The target is a sulfurtransferase from Bacillaceae, and the sequence used here may represent one domain of it. The site engaged by the binder, a nanobody, combines helical surface, a short stretch of strand and adjoining loops. Every structure and effect described here is a prediction, and none rests on measured binding.

The target sequence is: MNFFCGLAVIILFISIYRRYFPVMGVPRAQHNQANNSAVIVDVRDYTMSSNSPVEGSVDLPVAYLTRQFRDISEKQVHLIVSDKLERNLGVRILQHNGFTVVGYTCMK

The starting nanobody is: EVQLVESGGGLVQAGGSLGLSCSASGLISSISYMGWYRQAPGKQREFVARIFSDGNTIYADTVKGRFTISRDNAKNTVYLQMNSLKPEDTAVYYCSSNLVGRGQYWGQGTLVTVSS

A model of the two together, with the target as the first chain:
């Protein structure tokens, strides 16, 4: 009985860990230093992005990203995020769908 | 040069209706999503509605059921039909469009005033 409870807890912990653990290999950088082949994608909430807009960005909140990533014109992406959760989710969604996330900028 | 031009703003009585439009002009390749925001005096700009290239729509909770966004891709034009207008809908309405490869552009805004 304790063996199966322990296994279930471990499986749940791995699932939570994968959701929240920082994604490896995506550097923090300024979005104005990204190469010209990368598109800037702003995954912040509409309130943040409309009141602190990033020039030239594609504005796709992380909540809608899985359904709307077709609006991203290039395969290389630089993210604008407001926190680590948005970063991790945005990177995972994009990488899962064939994009390369070359960096991110954290903005409030 | 790309320009977004809003039209259709004005004065309307509470309970009334008003249609806004926004046309993109200039050197344009294609437009992915289009949308509307609004800013009342002394307040931050707030999201109103967005329509994506596949026709999916998103609305702010404050306007669901009263406002309808639509687009005409051939004319690069987005529309906002506003019904059951309330005084709190009074704001400058801005259209926004994402140009593929170039990012999001904003219009100059059109004033909508709803009187009681």
């Amino acid at each position: 009985m304790n063996f199966f409870c322990g296994l279930a807890v471990i499986i749940l912990f791995i699932s939570i860990y994968r959701r929240y653990f920082p994604v490896m290999g995506v550097p923090r950088a300024q979005h104005n230093q990204a190469n010209n082949s990368a598109v800037i994608v702003d995954v912040r909430d509409y309130t943040m992005s409309s009141n602190s807009p990033v020039e030239g960005s594609v504005d796709l909140p992380v909540a809608y990203l899985t359904r709307q990533f077709r609006d991203i014109s290039e395969k290389q992406v630089h993210l604008i995020v407001s926190d680590k959760l948005e970063r991790n989710l945005g990177v995972r969604i994009l990488q899962h769908n064939g994009f390369t996330v070359v960096g991110y900028t954290c903005m409030k | 040069e790309v320009q977004l031009v809003e039209s259709g703003g004005g004065l309307v009585q509470a309970g009334g209706s008003l249609g806004l439009s926004c046309s993109a002009s200039g050197l344009i390749s294609s437009i992915s999503y289009m949308g509307w925001y609004r800013q009342a005096p002394g307040k931050q700009r707030e999201f109103v509605a967005r329509i994506f290239s596949d026709g999916n729509t998103i609305y702010a909770d404050t306007v669901k059921g009263r406002f309808t966004i639509s687009r005409d891709n051939a004319k690069n034009t987005v529309y906002l039909q506003m019904n059951s207008l309330k005084p709190e809908d009074t704001a400058v309405y801005y259209c926004s469009s994402n140009l593929v490869g170039r990012g999001q552009y904003w219009g100059q805004g059109t004033l909508v005033t709803v009187s009681s």

Residues are numbered sequentially along each chain, without an antibody numbering scheme. On the target, the helices present Tyr46, Ser50, Asn51, Tyr64, Gln68 and Asp71, while the strand carries Ser57 to Leu60, including a second acid, Asp59. The nanobody meets this surface with all three CDR loops and with framework residues, among them Tyr37, Phe47 and Trp106. Each candidate is built on and compared with the baseline, the best design up to that point.

The first candidate changes tyrosine 33 to isoleucine in CDR1, and predicted affinity moves sharply upward. The tyrosine lies against target Asp59 and Leu60 and hydrogen-bonds to the Asp59 backbone. Isoleucine gives up those contacts to rest against target Asp71, while binder Ile58 gains contact with target Tyr46. A compact hydrophobic side chain may let the surfaces settle together better than the long ring does. This candidate becomes the baseline.

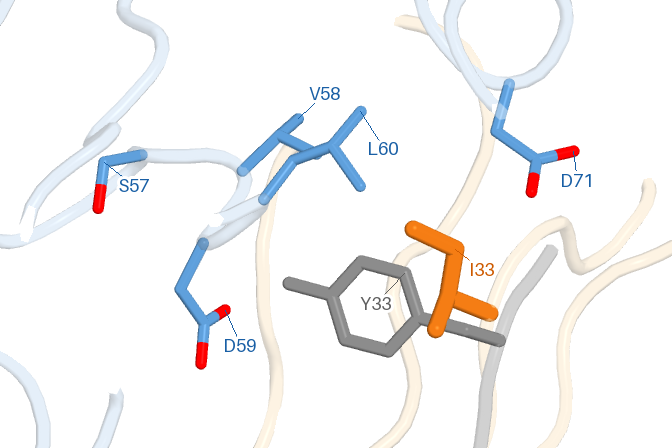
Tyrosine 33 to isoleucine near target Asp59, Leu60 and Asp71, with the old side chain gray, the new one orange and target residues blue. These views use one predicted model apiece and draw its polar contacts as dashes; the text goes by what most predictions agree on, which may be fewer bonds.

For phenylalanine 52 to tyrosine in CDR2, the computed verdict is a large loss. Phenylalanine packs against target Leu60 and Gln68, whereas the tyrosine variant cannot be placed with confidence. The added hydroxyl may be hard to accommodate, but there is no reliable structure to confirm this. Phe52 stays.

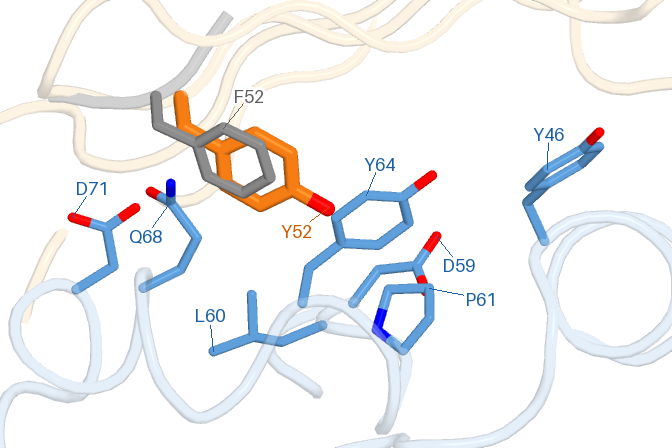
Phenylalanine 52 to tyrosine, with target Leu60, Tyr64 and Gln68.

The variant carrying arginine 50 to valine, also in CDR2, is predicted to bind more strongly than the baseline. Arginine's salt bridge to target Asp59, present in the starting design, is already absent, leaving only packing against target Tyr46. Valine keeps that packing, plausibly without the cost of burying an unpaired charge. Binder Phe52 gains contact with target Asp71, although binder Arg45 loses its backbone hydrogen bond to target Asn51. Val50 joins Ile33 in the baseline.

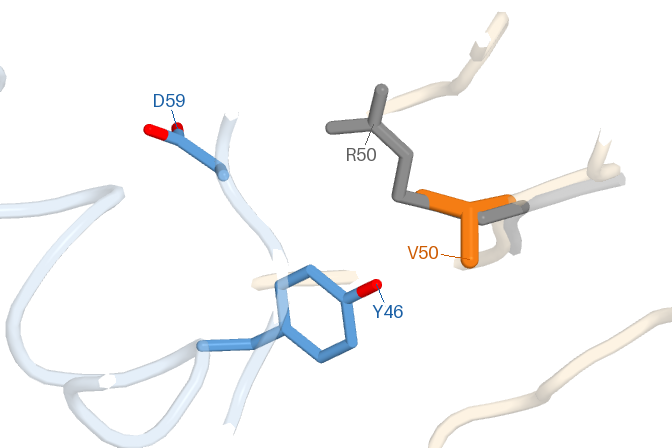
Arginine 50 to valine, with target Tyr46 and Asp59.

When isoleucine 33 to valine is combined with phenylalanine 52 to tryptophan, modelled binding is diminished. The binder shifts, taking residue 33 from target Asp71 to Gln68. The larger ring at 52 leaves target Leu60 and Asp71 and lies against Tyr64, Arg67 and Gln68. Binder Ser53 loses its hydrogen bonds to target Asp71, which binder Ser32 and Asn98 now engage. Neither change can be blamed alone, and neither is kept.

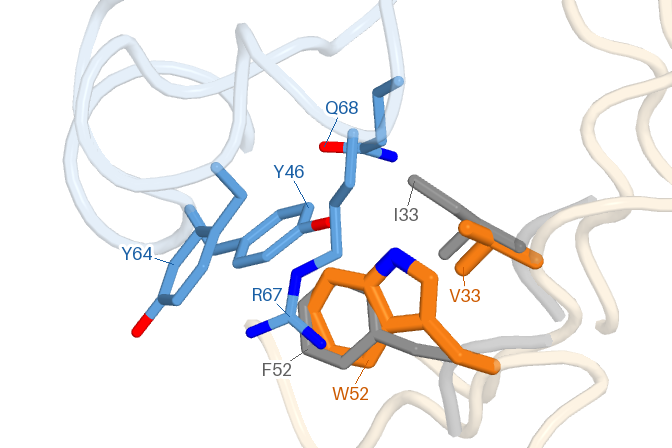
Phenylalanine 52 to tryptophan and isoleucine 33 to valine near target Tyr64, Arg67 and Gln68, with the old binder laid onto the new pose.

Under aspartate 54 to glycine in CDR2, predicted affinity falls. The aspartate only grazes target Gln68 and glycine makes no lasting contact, so the contacts explain little. Greater loop flexibility is one possible cause. The baseline retains Asp54.

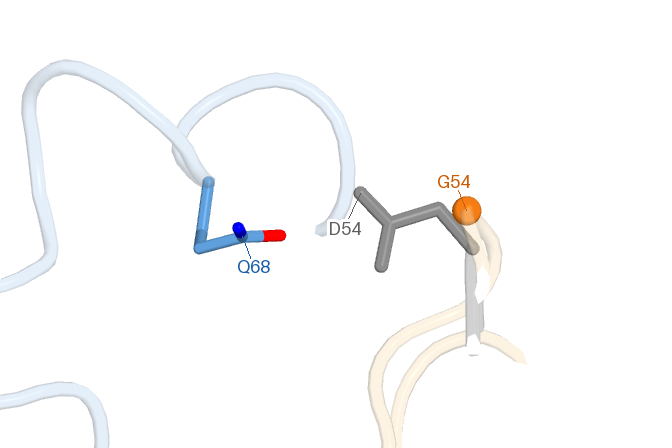
Aspartate 54 to glycine, with target Gln68.

The next candidate pairs valine 50 to glutamine with glycine 103 to glutamate in CDR3, and is computed to be a loss. Glutamine still packs against target Tyr46 and adds hydrogen bonds to it and to the Asp59 backbone. Glutamate forms no stable contact where glycine brushes target Gly56 and Ser57. Polar groups must shed water to bind, so extra hydrogen bonds need not bring a net gain, though either change could be responsible. Both are dropped.

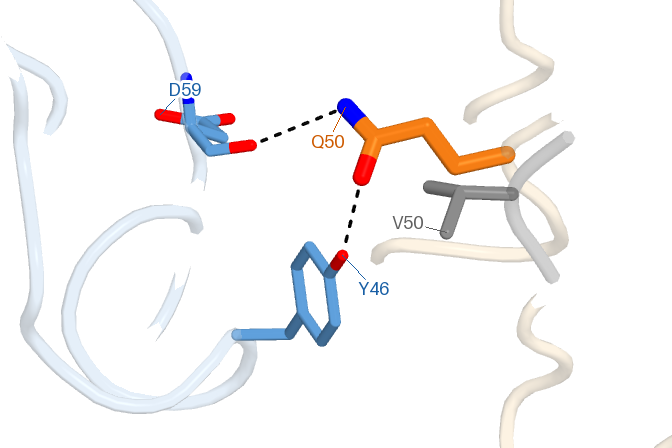
Valine 50 to glutamine, with target Tyr46 and Asp59.

With isoleucine 58 to tyrosine in CDR2, the binder is expected to hold the target about as strongly as the baseline does. Tyrosine keeps the contact with target Tyr64 and adds packing and a hydrogen bond to Gln68. The framework also gains contacts with target Tyr46, Thr47 and Asn51, but binder Ile33, Phe52 and Ser53 each lose an interaction with target Asp71. These effects appear to cancel, and the baseline stands.

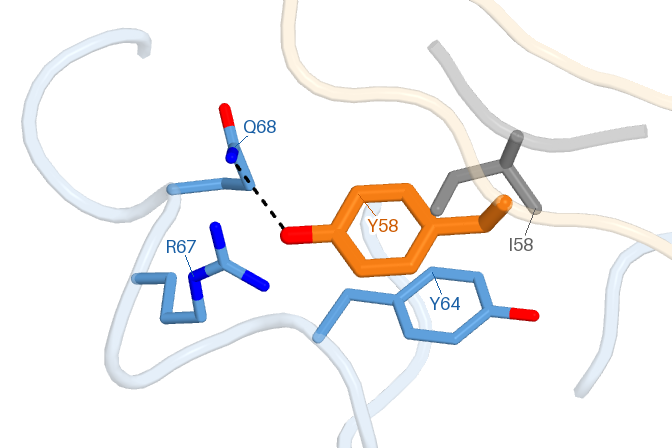
Isoleucine 58 to tyrosine, with target Tyr64, Arg67 and Gln68.

Glycine 103 to serine leaves modelled binding essentially unaffected. Serine skims target Gly56, much as glycine skims Gly56 and Ser57, and a new contact between binder Asn56 and target Arg67 brings no evident benefit. The change is not adopted.

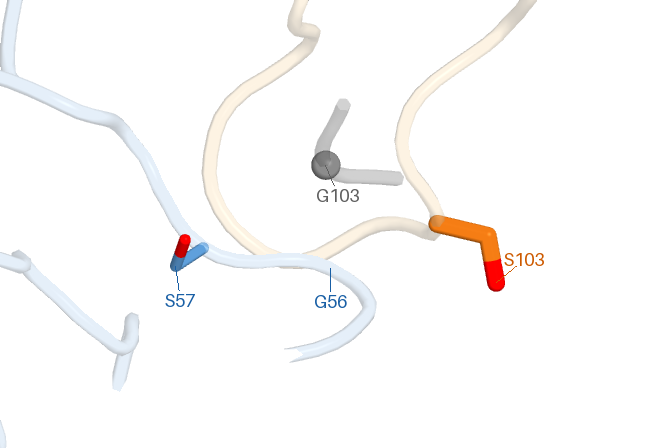
Glycine 103 to serine, with target Gly56 and Ser57.

Under isoleucine 33 to asparagine together with glycine 101 to leucine in CDR3, predicted affinity moves downward. Asparagine replaces the packing on target Asp71 with only glancing contact to Asp59 and Asp71. Leucine reaches target Glu74, whereas glycine just brushes Ser73. The lost packing at 33 is a plausible cause, but the pair does not isolate it, and both changes are discarded.

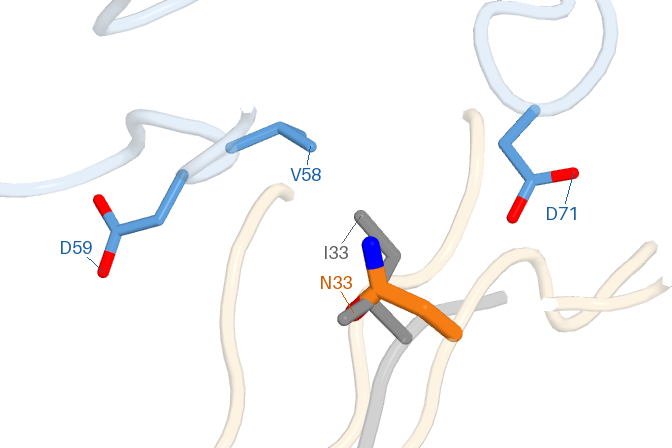
Isoleucine 33 to asparagine, with target Val58, Asp59 and Asp71.

For isoleucine 33 to glutamate with aspartate 54 to serine, the predicted loss is large. Glutamate gives up the packing on target Asp71 and brings a negative charge close to target Asp59, while serine remains peripheral, near target Gln68 and Asp71. Binder Ser32 and Ser53 also lose interactions with that Asp71. Repulsion between acids probably contributes, although the serine's share is unknown. The baseline is unchanged.

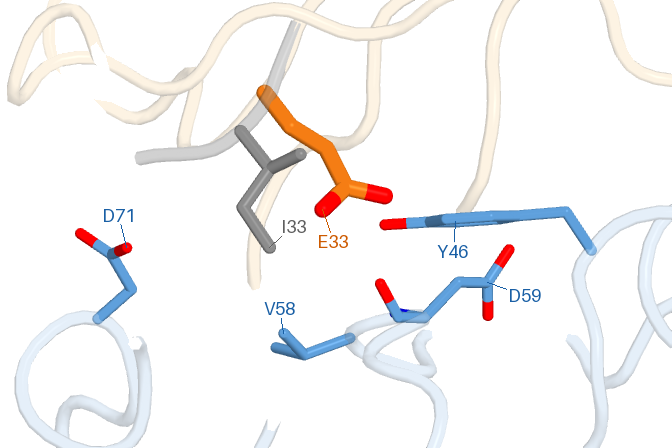
Isoleucine 33 to glutamate, with target Asp59 and Asp71.

A variant combining valine 50 to arginine with glutamine 104 to proline in CDR3 is predicted to bind less strongly than the baseline. Arginine packs on target Tyr46 and hydrogen-bonds to the Asp59 backbone, but forms no salt bridge. Proline exchanges light contact with target Gly56, Ser57 and Asp59 for packing on Pro53. The result agrees with the earlier preference for valine over arginine, though proline may add its own cost. Neither is retained.

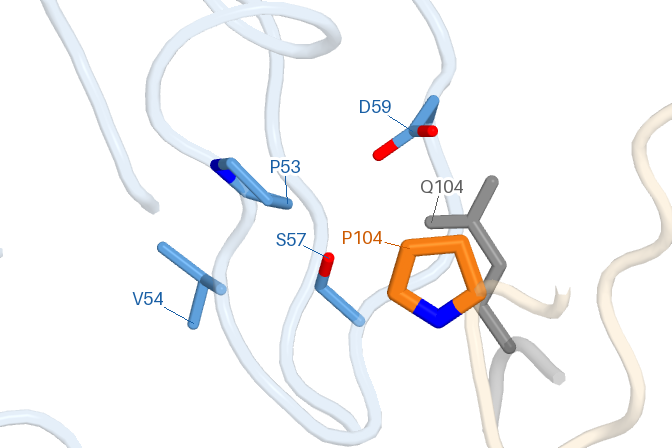
Glutamine 104 to proline, with target Pro53, Ser57 and Asp59.

Valine 50 to leucine greatly diminishes computed binding. Leucine fails to hold the contact with target Tyr46, and binder Phe52 loses its contact with target Asp71. Hydrophobicity alone is thus insufficient, and valine's short, beta-branched shape seems to matter. Val50 remains.

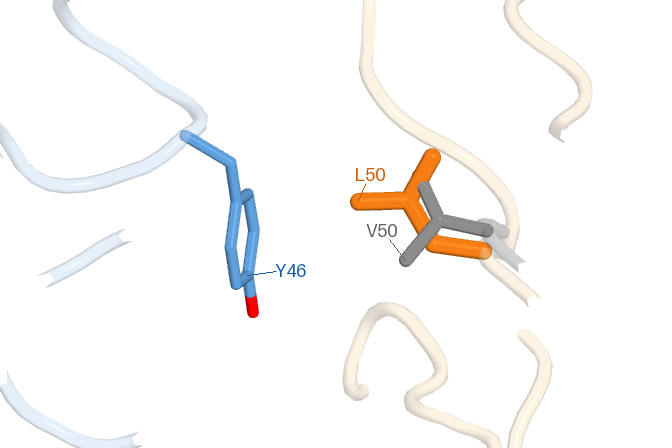
Valine 50 to leucine, with target Tyr46.

Under phenylalanine 52 to glutamine plus glycine 101 to lysine, predicted affinity drops steeply. The ring's packing on target Leu60, Gln68 and Asp71 gives way to a hydrogen bond with Arg67, and lysine only skirts target Asp71 to Ser73. The binder moves, its Ile33 leaving target Asp71 for Gln68 and its Asp54 forming a salt bridge with target Arg67. The ring may help fix the binder's orientation, although lysine's effect cannot be separated. Both changes are set aside.

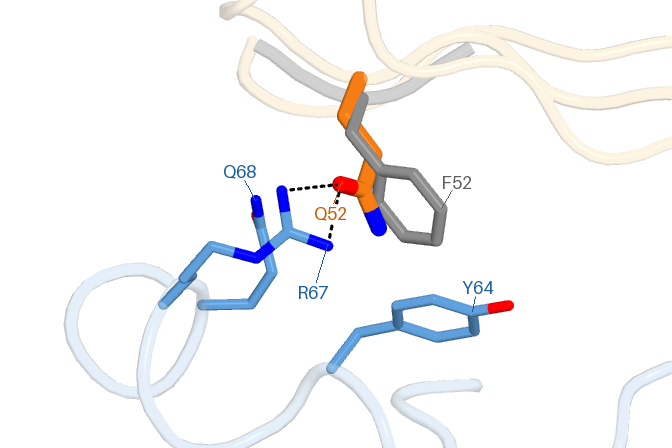
Phenylalanine 52 to glutamine near target Tyr64, Arg67 and Gln68, with the old binder laid onto the new pose.

For glycine 103 to leucine, the computed verdict is neutral. Leucine makes no persistent contact, forgoing glycine's faint approach to target Gly56 and Ser57. Together with the serine result, this suggests that the position contributes little, and glycine is left in place.

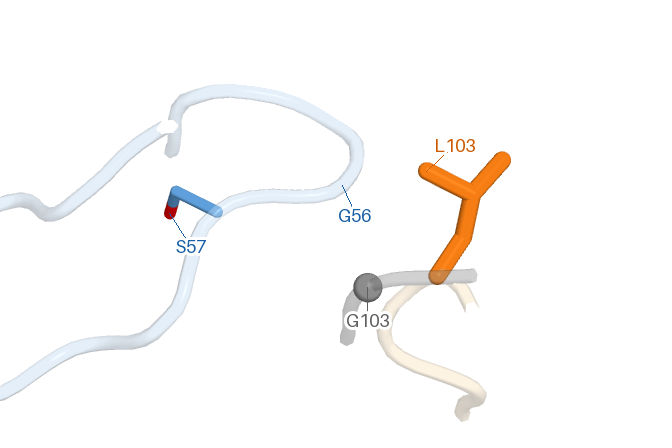
Glycine 103 to leucine, with target Gly56 and Ser57.

The glutamine 104 to threonine variant is expected to bind more weakly than the baseline. Of glutamine's light contacts with target Gly56, Ser57 and Asp59, threonine keeps only the last. The binder shifts so that its Asn98 hydrogen-bonds to the target strand, while its Ser32, Ile33 and Phe52 all lose their packing on target Asp71. That exchange appears unfavorable, and it is not carried forward.

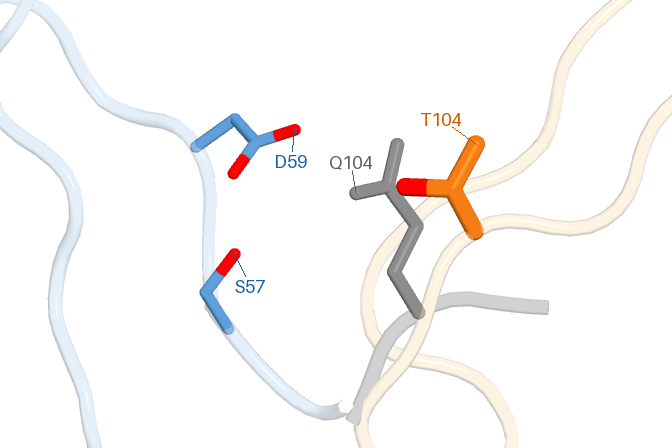
Glutamine 104 to threonine, with target Ser57 and Asp59.

Serine 53 to arginine in CDR2 strongly reduces modelled binding. Serine hydrogen-bonds to target Asp71 through both its backbone and its side chain. Arginine might seem a natural partner for an acid, yet it makes no sustained contact, suggesting that close geometry matters more here than opposite charge. Ser53 is kept.

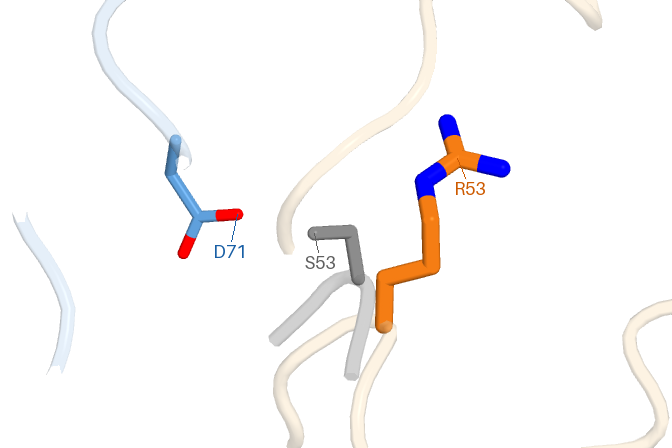
Serine 53 to arginine, with target Asp71.

Under isoleucine 58 to tyrosine combined with glutamine 104 to lysine, predicted affinity rises. Tyrosine again packs on target Tyr64 and Gln68 and hydrogen-bonds to the latter, with the same framework gains as before. Lysine turns a marginal contact with target Asp59 into a salt bridge. Binder Phe52 loses contact with target Asp71, but binder Ile33 keeps it. Since tyrosine alone is neutral, the lysine appears to supply the gain, though it may need the tyrosine to do so. Both enter the baseline.

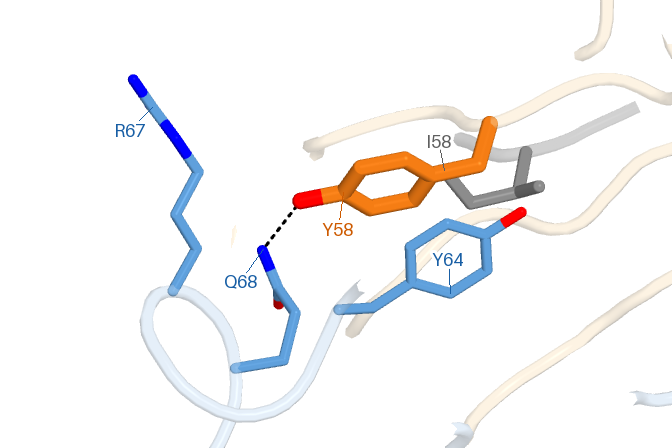
Isoleucine 58 to tyrosine, with target Tyr64, Arg67 and Gln68.

For isoleucine 33 to histidine with aspartate 54 to histidine, the predicted result is a loss. His33 leaves target Asp71 to pack against and hydrogen-bond with Asp59, resembling the original tyrosine. His54 grazes target Asp71 instead of Arg67 and Gln68. Binder Ser53 loses its hydrogen bond to target Asp71, and binder Phe52 its contact with target Tyr64. The two changes cannot be disentangled, and neither is kept.

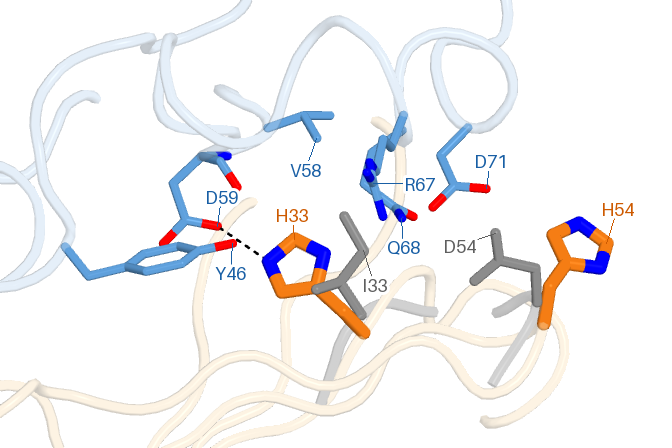
Isoleucine 33 to histidine and aspartate 54 to histidine, with target Asp59, Arg67, Gln68 and Asp71.

The best design overall therefore carries tyrosine 33 to isoleucine, arginine 50 to valine, isoleucine 58 to tyrosine and glutamine 104 to lysine. It is predicted to bind far more strongly than the starting nanobody, and its interface is modelled with confidence.

Its sequence is: EVQLVESGGGLVQAGGSLGLSCSASGLISSISIMGWYRQAPGKQREFVAVIFSDGNTYYADTVKGRFTISRDNAKNTVYLQMNSLKPEDTAVYYCSSNLVGRGKYWGQGTLVTVSS

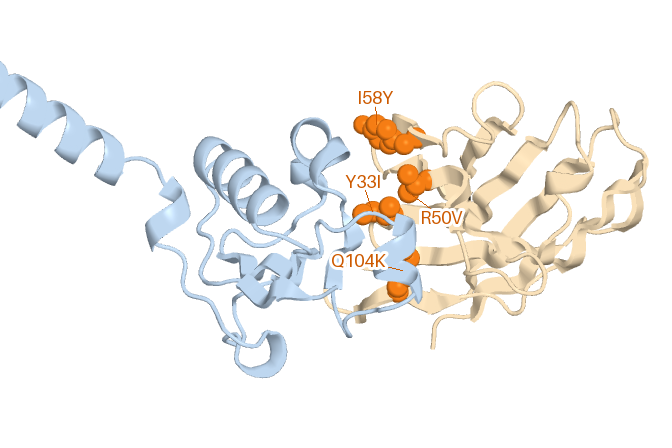
The final complex, with the target pale blue, the binder pale orange and side chains that differ from the start as orange spheres.

Against this target, the predictions favor compact, branched hydrophobic residues at two binder positions: isoleucine at 33 against target Asp71, and valine at 50 against target Tyr46. They favor phenylalanine at 52, lying across target Leu60, Tyr64 and Gln68, and a small serine at 53 to hydrogen-bond with target Asp71. Target Asp59 is best met by lysine at 104, accompanied by tyrosine at 58 against target Tyr64 and Gln68. Around these, binder Asn98 and Val100 engage the target strand, and the framework covers target Tyr46, Thr47, Ser50 and Asn51. Binder position 103 tolerates serine or leucine, while 54 is best left as aspartate.

The predictions disfavor tyrosine at 33 or 52, leucine or arginine at 50, arginine at 53, glycine at 54 and threonine at 104. Paired changes also caution against polar residues at 33, particularly an acid near target Asp59. More generally, additional hydrogen bonds tend not to improve predicted binding when they come at the expense of the close fit around target Asp71.